Scientist: The target is a bacterial putative oxidoreductase, with this sequence: MIAAWLPAATLKNKRVLNCFSYTGGFAVSALMGGCSQVVSVDTSQEALDIARQNVELNKLDLSKAEFVRDDVFKLLRTYRDRGEKFDVIVMDPPKFVENKSQLMGACRGYKRYQHAGDSVAE

The starting minibinder is: QIEYPNGATVELVEGIESDGSYYVIANVRLKSDGKTILVVIRMGKGRMSREDIEELAELAVDLGGGPSPELKRELKRVLVEAFLRAQDEVNALN

Predicted complex (target, then binder):
């Protein structure tokens, strides 16, 4: 999903913060991309345990992975206060609103906006 | 790209996935030291409060590191706008 459209080269030697990490799909992708470190944060220890198992199952370097059980906002504030810096920050907040309407038909990827300024300037 | 007076550029990539979730990728390049910062936001169905969106954007900018408070403020504004637009797009489709 997120990892499928993110070129692996953009993760090489990068320090990655993976917020709301769930079972660690992005952590695996970041390690496969050659990241220097990935920090995965979730409130569920069970999800983090699965994430660790997924890293091990893919035979990736677990020493480059850190799994932190915490409230995401709280940990991010702590990292900010300590002056921690990351090269890649992923945020995938959980859904909380039930949607009874399924009007969504076709899903179409939008073009990448290399000229986001042009669309904003309008 | 958006060019800022302090020498930063921002590229935004947006898309809707087949499950109705929306994503934004902000690739920020700083001219002063060549550092790049990549912020990826994925929004599923539902609504996050404006306050939470603003805090996440501010934290992402702080943790990504920019050379000046002015640049960080401008990047926060860009991210908040993109996040809010993504939320509106997802909710309008769903």
């Amino acid at each position: 999903m997120i990892a499928a459209w993110l070129p692996a080269a953009t993760l090489k030697n990068k320090r990655v913060l993976n917020c709301f990490s769930y079972t660690g799909g992005f952590a695996v992708s970041a390690l496969m991309g050659g990241c220097s470190q990935v920090v995965s944060v979730d409130t569920s220890q069970e999800a983090l345990d699965i994430a660790r198992q997924n890293v091990e199952l893919n035979k990736l370097d677990l020493s480059k992975a850190e799994f932190v059980r915490d409230d995401v906002f709280k940990l991010l504030r702590t990292y900010r206060d300590r002056g921690e810096k990351f090269d890649v920050i992923v945020m995938d907040p959980p859904k909380f609103v039930e949607n009874k309407s399924q009007l969504m038909g076709a899903c179409r990827g939008y073009k990448r906006y290399q000229h986001a300024g042009d669309s904003v300037a309008e | 790209q958006i060019e800022y007076p302090n020498g930063a550029t921002v590229e935004l990539v947006e898309g809707i996935e087949s499950d109705g979730s929306y994503y934004v990728i902000a690739n920020v390049r700083l001219k002063s030291d060549g550092k790049t910062i990549l912020v990826v936001i994925r929004m599923g169905k539902g609504r996050m409060s404006r306050e939470d969106i603003e805090e996440l954007a501010e934290l992402a900018v702080d943790l990504g590191g920019g050379p000046s408070p002015e640049l960080k403020r401008e990047l926060k504004r860009v991210l908040v706008e993109a996040f809010l637009r993504a939320q509106d797009e997802v909710n309008a489709l769903n």

Colleague: All structures and binding effects here are computational predictions, with no experimental measurements behind them.

Scientist: Would you keep or drop a candidate with I37N, in the binder's fourth strand?

Colleague: Drop it; predicted binding suffers. Ile37 only grazes target Asp87, and asparagine does little more, brushing Phe86 and Asp87. The pose shifts, and binder Glu17 and Leu63 lose their packing against target Met1 and Arg80, respectively. Asparagine favors strands less than isoleucine does, so it may support this segment poorly.

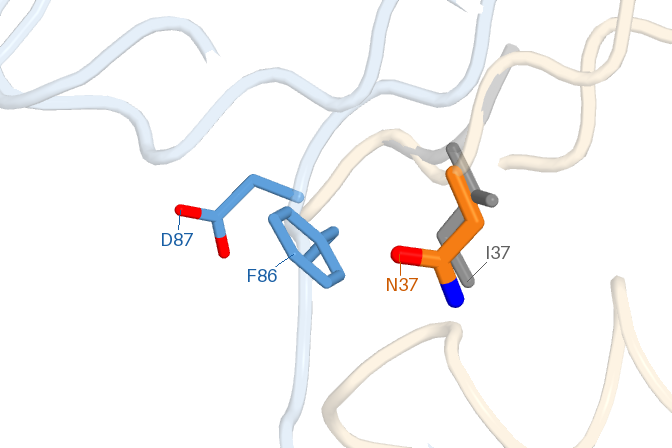
I37N near target Phe86 and Asp87, with the old binder overlaid on the new pose, the old side chain gray, the new one orange and target residues blue. Throughout, dashed lines are the polar contacts of just the one model drawn; the text goes by what most predictions agree on, which may be fewer bonds.

Scientist: Does V13F, in the second strand, weaken or strengthen the binder's grip?

Colleague: Neither; the modelled grip is essentially unchanged, so valine stays. Although the pose moves, neither side chain makes a lasting contact with the target. The added aromatic ring apparently finds nothing to settle against.

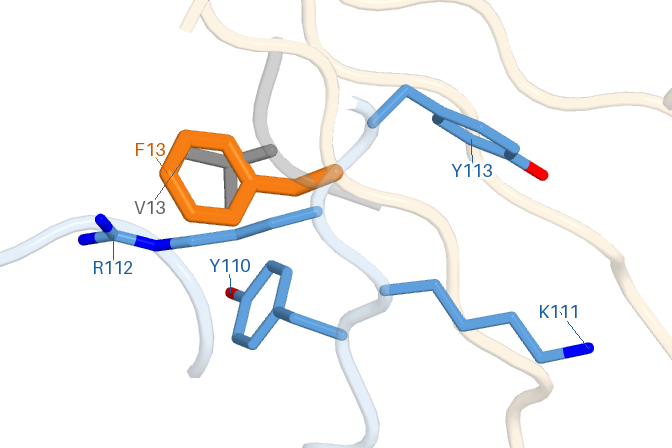
V13F with target Tyr110, Lys111, Arg112 and Tyr113.

Scientist: Should I expect L59E, in the first helix, to leave binding intact or change it?

Colleague: Expect a large change for the worse. Leu59 lies against Leu76, Arg77 and Arg80 on a target helix, whereas the glutamate candidate has no reliable bound arrangement. The arginines might seem to invite an acid, but their long stems also offer nonpolar surface, which probably suits leucine better.

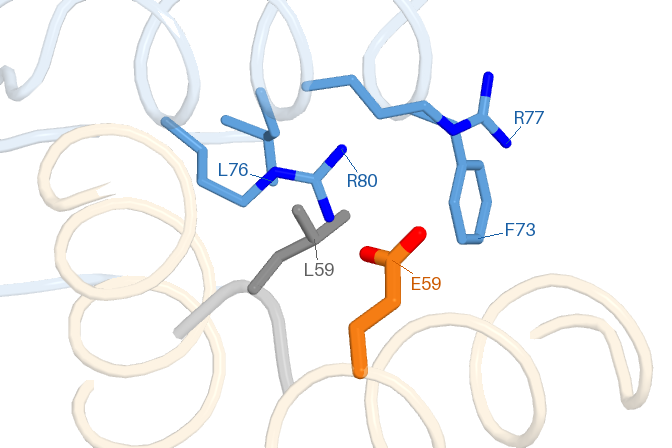
L59E overlaid on the parent's pose, with target Phe73, Leu76, Arg77 and Arg80.

Scientist: With D52G and L59G together in that helix, is the binder worse than the parent?

Colleague: Yes, it is predicted to bind far worse and cannot be placed with confidence. Glycine removes both the side chain that Asp52 rests on target Phe73 and the one that Leu59 sets against Leu76, Arg77 and Arg80. It may also loosen the helix. The two substitutions' shares of the damage cannot be separated.

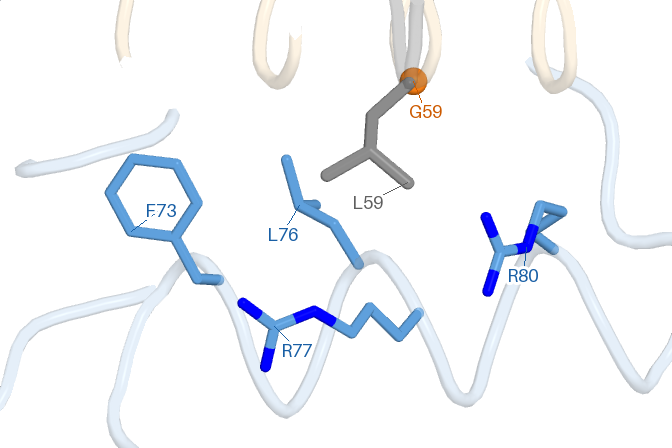
L59G overlaid on the parent's pose, with target Phe73, Leu76, Arg77 and Arg80.

Scientist: Weaker or stronger: the binder with D62I, further along the first helix?

Colleague: Neither, in the predictions, so aspartate stays. Both residues lean on target Arg80 and make a backbone hydrogen bond to Lys85, although binder Leu63 slips off Arg80 as the pose adjusts. The negative charge at position 62 therefore seems dispensable.

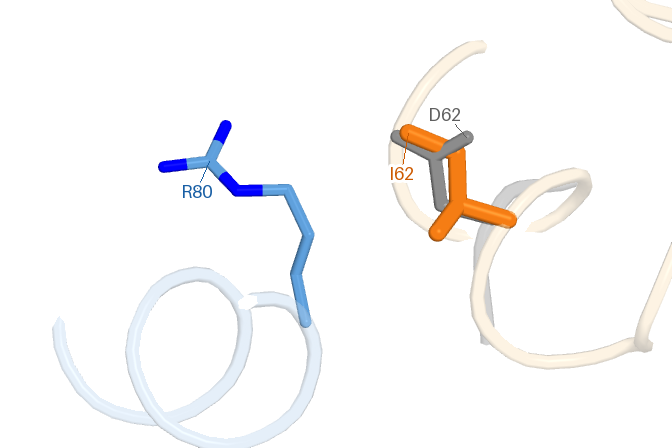
D62I beside target Arg80, with the old binder overlaid on the new pose.

Scientist: Tighter or looser binding after E55R, in the same helix?

Colleague: Much looser, as modelled. Glu55 packs against target Phe73 and forms a salt bridge with target Arg77; with arginine, no dependable pose emerges. Reversing the charge puts two positive groups close together, likely turning an attraction into a repulsion.

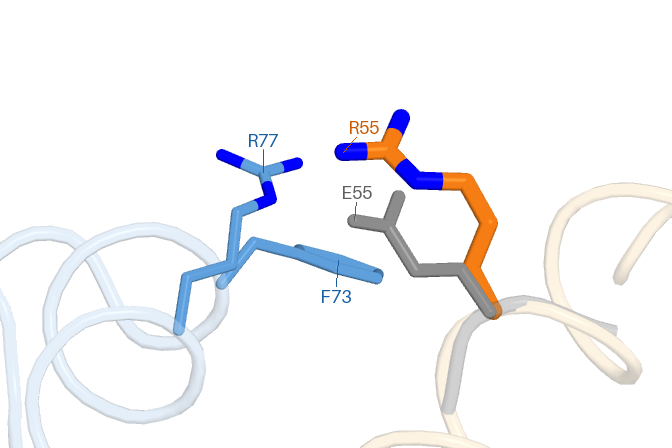
E55R overlaid on the parent's pose, with target Phe73 and Arg77.

Scientist: Would you keep or drop E14Q, in the second strand?

Colleague: Predicted binding hardly shifts either way, so the parent stands. Glu14 rests against target Tyr113, while glutamine has no consistent partner. In the altered pose, binder Met48 gains target Phe96 and binder Glu17 loses target Met1. These changes may offset one another, or each may matter little.

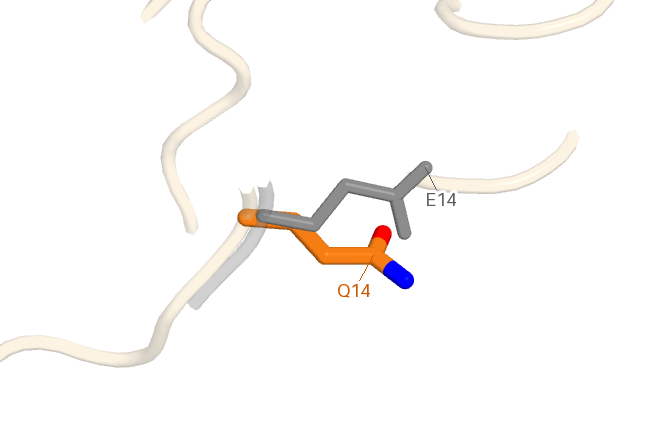
E14Q, with the old binder overlaid on the new pose and no target residue close enough to draw.

Scientist: Does G65L, in the first helix, weaken or strengthen the grip?

Colleague: It strengthens the predicted grip, and this candidate becomes the parent. Leucine, like glycine, only skims target Lys85. The gains appear elsewhere as the pose changes: binder Met43 meets target Pro93, binder Arg47 meets Glu98, and binder Phe83 meets Met91. Replacing a flexible glycine may steady the helix and help seat the binder.

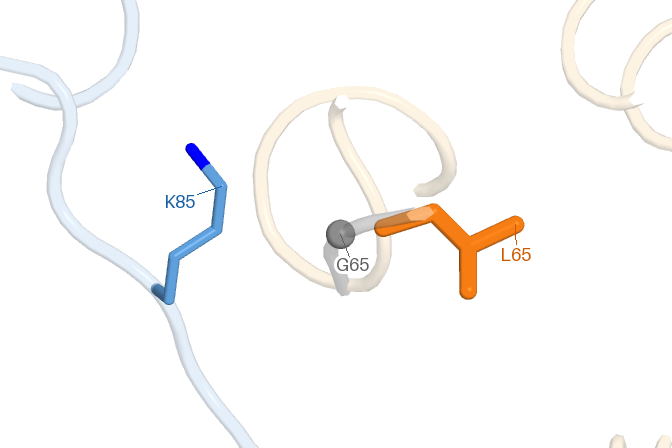
G65L beside target Lys85.

Scientist: Should I expect R77E, in the binder's second helix, to leave binding intact or change it?

Colleague: Expect a change for the worse, so the binder keeps its Arg77. Neither residue there holds a steady contact with the target. The pose shifts, however, separating binder Arg47 from target Glu98 and binder Leu56 from target Phe20. The effect looks indirect, and the contacts don't reveal how it arises.

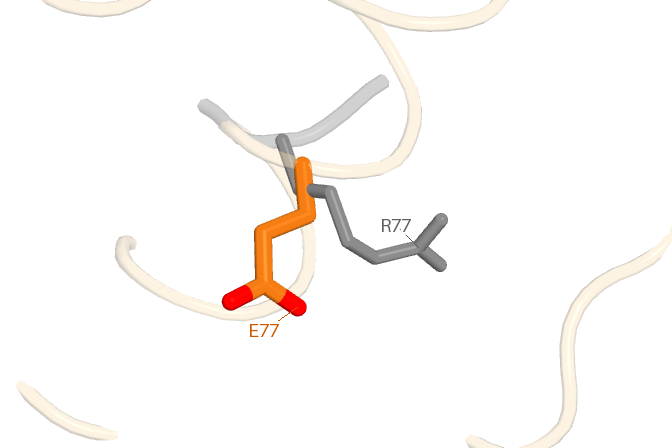
Binder substitution R77E, with no target residue near enough to show.

Scientist: Is the binder worse than the parent after L63W, in the first helix?

Colleague: Yes, its computed binding is far worse. Leu63 nestles among target Leu76, Tyr79 and Arg80, while its backbone hydrogen-bonds to that of Phe86. Tryptophan yields no trustworthy pose. It too is hydrophobic, but its rigid double ring is probably too large for this space.

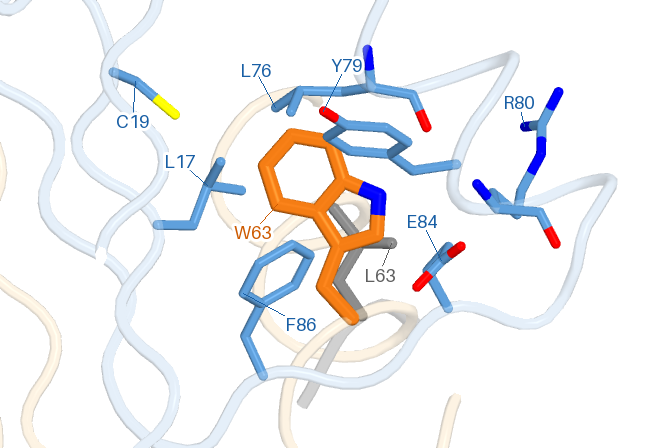
L63W overlaid on the parent's pose, with target Leu17, Cys19, Leu76, Tyr79, Arg80, Glu84 and Phe86.

Scientist: Weaker or stronger: I25K in the third strand, combined with L63P?

Colleague: Far weaker, by prediction. Ile25 packs against target Trp5 and Leu6, whereas lysine hydrogen-bonds to the Trp5 backbone. Pro63 keeps the backbone bond to target Phe86 and packs against that residue, but gives up Leu76, Tyr79 and Arg80. The shifted pose adds some contacts, including binder Arg42 on target Trp5, while binder Met43, Leu59 and Phe83 lose Pro93, Arg80 and Met91, respectively. Lost nonpolar packing and a helix strained by proline are both plausible causes, and neither substitution can be blamed alone.

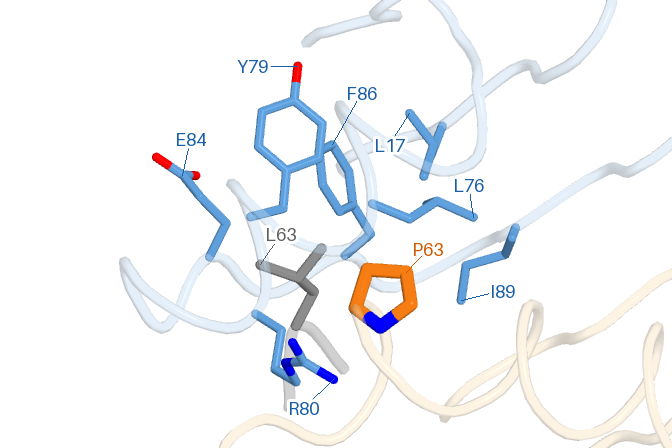
L63P with target Leu17, Leu76, Tyr79, Arg80, Glu84, Phe86 and Ile89.

Scientist: Tighter or looser after E17D, in the second strand?

Colleague: Tighter in the model, so E17D joins G65L in the parent. Glu17 hydrogen-bonds to the backbone of target Met1; aspartate instead packs against Ile2 and hydrogen-bonds to Trp5. The shorter side chain may fit this terminal loop better, even though binder Ala60 loses target Met91 as the pose moves.

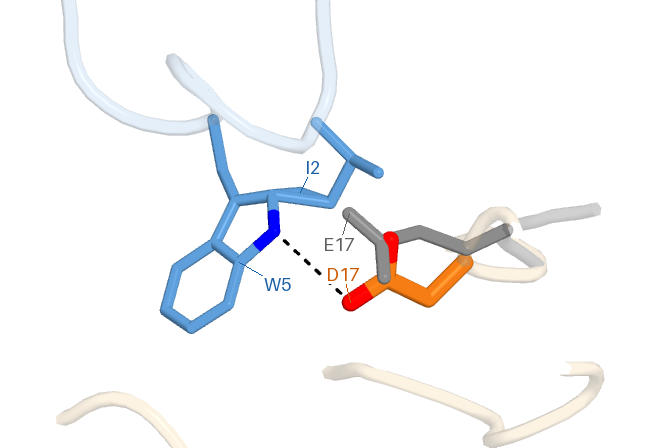
E17D near target Ile2 and Trp5, with the old binder overlaid on the new pose.

Scientist: Would you keep or drop E54Y, in the first helix?

Colleague: It makes little difference to predicted binding, so glutamate stays. The pose shifts, but neither residue engages the target consistently. Unlike its neighbor Glu55, this position appears to lie outside the interface.

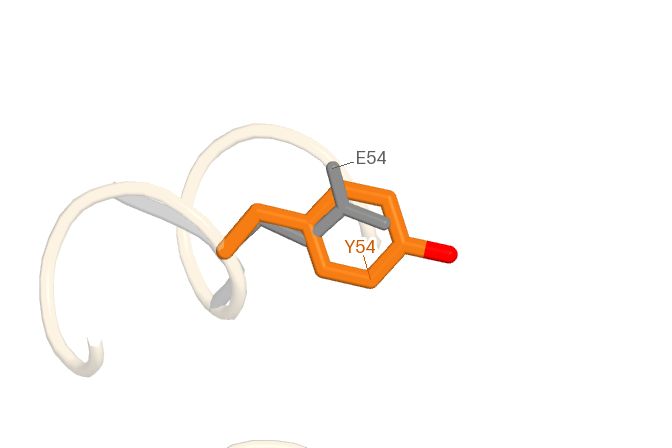
E54Y, with the old binder overlaid on the new pose and no target residue within drawing range.

Scientist: Does pairing I37L with S49P, in the loop before the first helix, weaken or strengthen the grip?

Colleague: It strengthens the computed grip, and both substitutions pass into the parent. Ile37 merely brushes target Phe86 and Asp87, while leucine packs against Ile89 on a target strand. Neither serine nor proline at position 49 has a stable target contact. Leucine's different branching may improve the fit, and proline may stiffen the loop, but either could account for the gain.

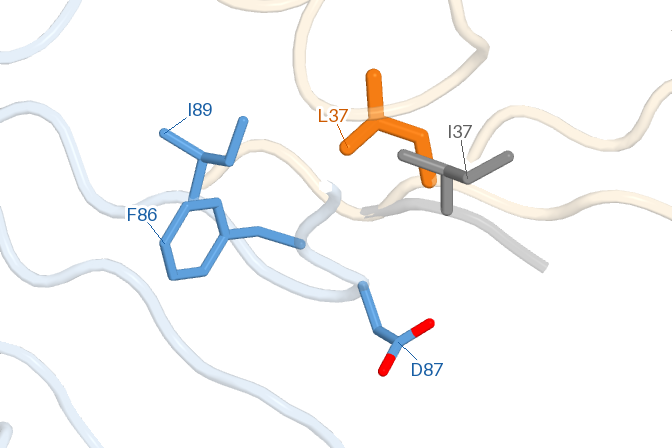
I37L with target Phe86, Asp87 and Ile89.

Scientist: Should I expect L63K to leave binding intact or change it?

Colleague: Expect it to worsen, so leucine stays. In a shifted pose, lysine retains packing with target Leu76 and Tyr79 and the backbone bond to Phe86. It loses Arg80, reaches Ile89 and hydrogen-bonds to the Leu76 backbone. Its flexible stem can apparently mimic some of leucine's packing, but partly burying a charge probably costs more than the new bond returns.

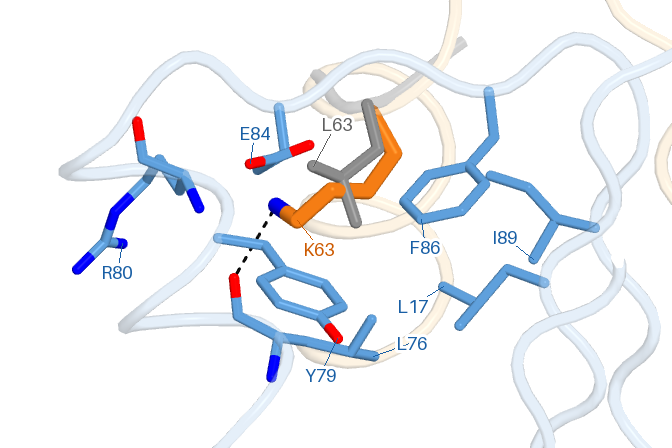
L63K with target Leu17, Leu76, Tyr79, Arg80, Glu84, Phe86 and Ile89.

Scientist: Is the binder worse than the parent after the strand substitutions D17N and L37M?

Colleague: No, predicted binding is about the same, and the parent is retained. In this parent, Asp17 only grazes target Met1 through Ala4, whereas asparagine hydrogen-bonds to Trp5. Met37 gives up leucine's packing against target Ile89 and just brushes Asp87, while binder Leu63 gains target Glu84. A gain at one site could be masking a loss at the other.

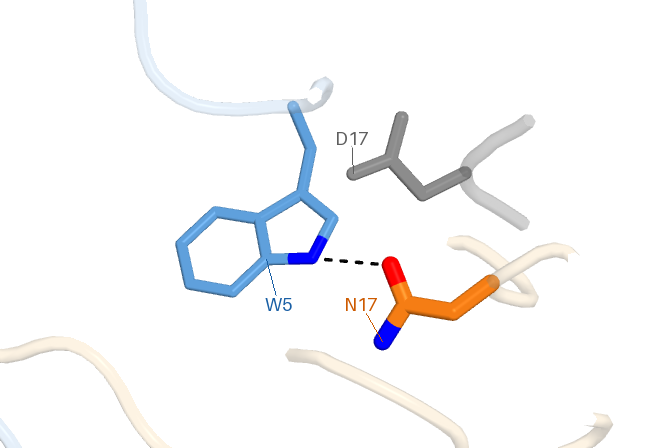
D17N beside target Trp5, with the old binder overlaid on the new pose.

Scientist: Which design is best overall?

Colleague: The one carrying E17D, I37L, S49P and G65L. It is predicted to bind far better than the start, with a confidently modelled interface. Its sequence is: QIEYPNGATVELVEGIDSDGSYYVIANVRLKSDGKTLLVVIRMGKGRMPREDIEELAELAVDLGLGPSPELKRELKRVLVEAFLRAQDEVNALN

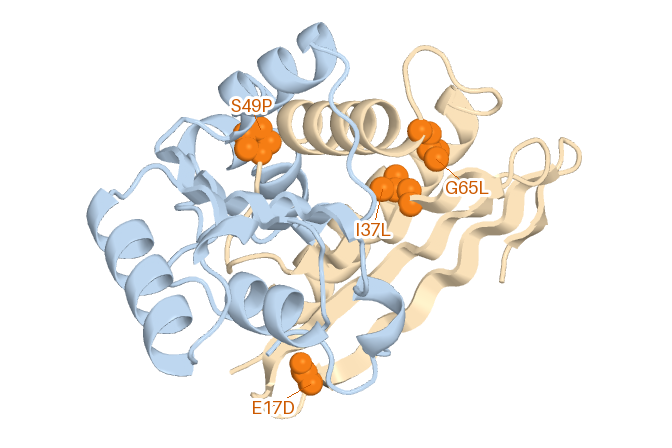
The whole final complex, with the target pale blue, the binder pale orange and side chains that differ from the start as orange spheres.

Scientist: What does this target want from a binder?

Colleague: The predictions favor a paired strand beside a closely packed helix. Binder Leu38, Val40 and Arg42 make backbone hydrogen bonds along target Asp87, Ile89 and Met91, and Arg42 forms a salt bridge with Asp92. Binder Ile25 covers target Trp5, while Met43 and Met48 cover Pro93. None of these binder residues is varied alone, so their importance is inferred from the structure.

Against the target's helix, the predictions favor an acid at binder position 55, facing Arg77, and medium-sized nonpolar leucines at 59 and 63, against Leu76 and its neighbors. They also favor a short aspartate at 17, leucine over glycine at 65, and Leu37 together with Pro49. Positions 13, 14, 54 and 62 tolerate the substitutions tried without predicted benefit.

They argue most strongly against arginine at 55, glutamate at 59, tryptophan at 63, and the pairs D52G with L59G and I25K with L63P. They also disfavor asparagine at 37, lysine at 63 and reversing the charge of the binder's own Arg77.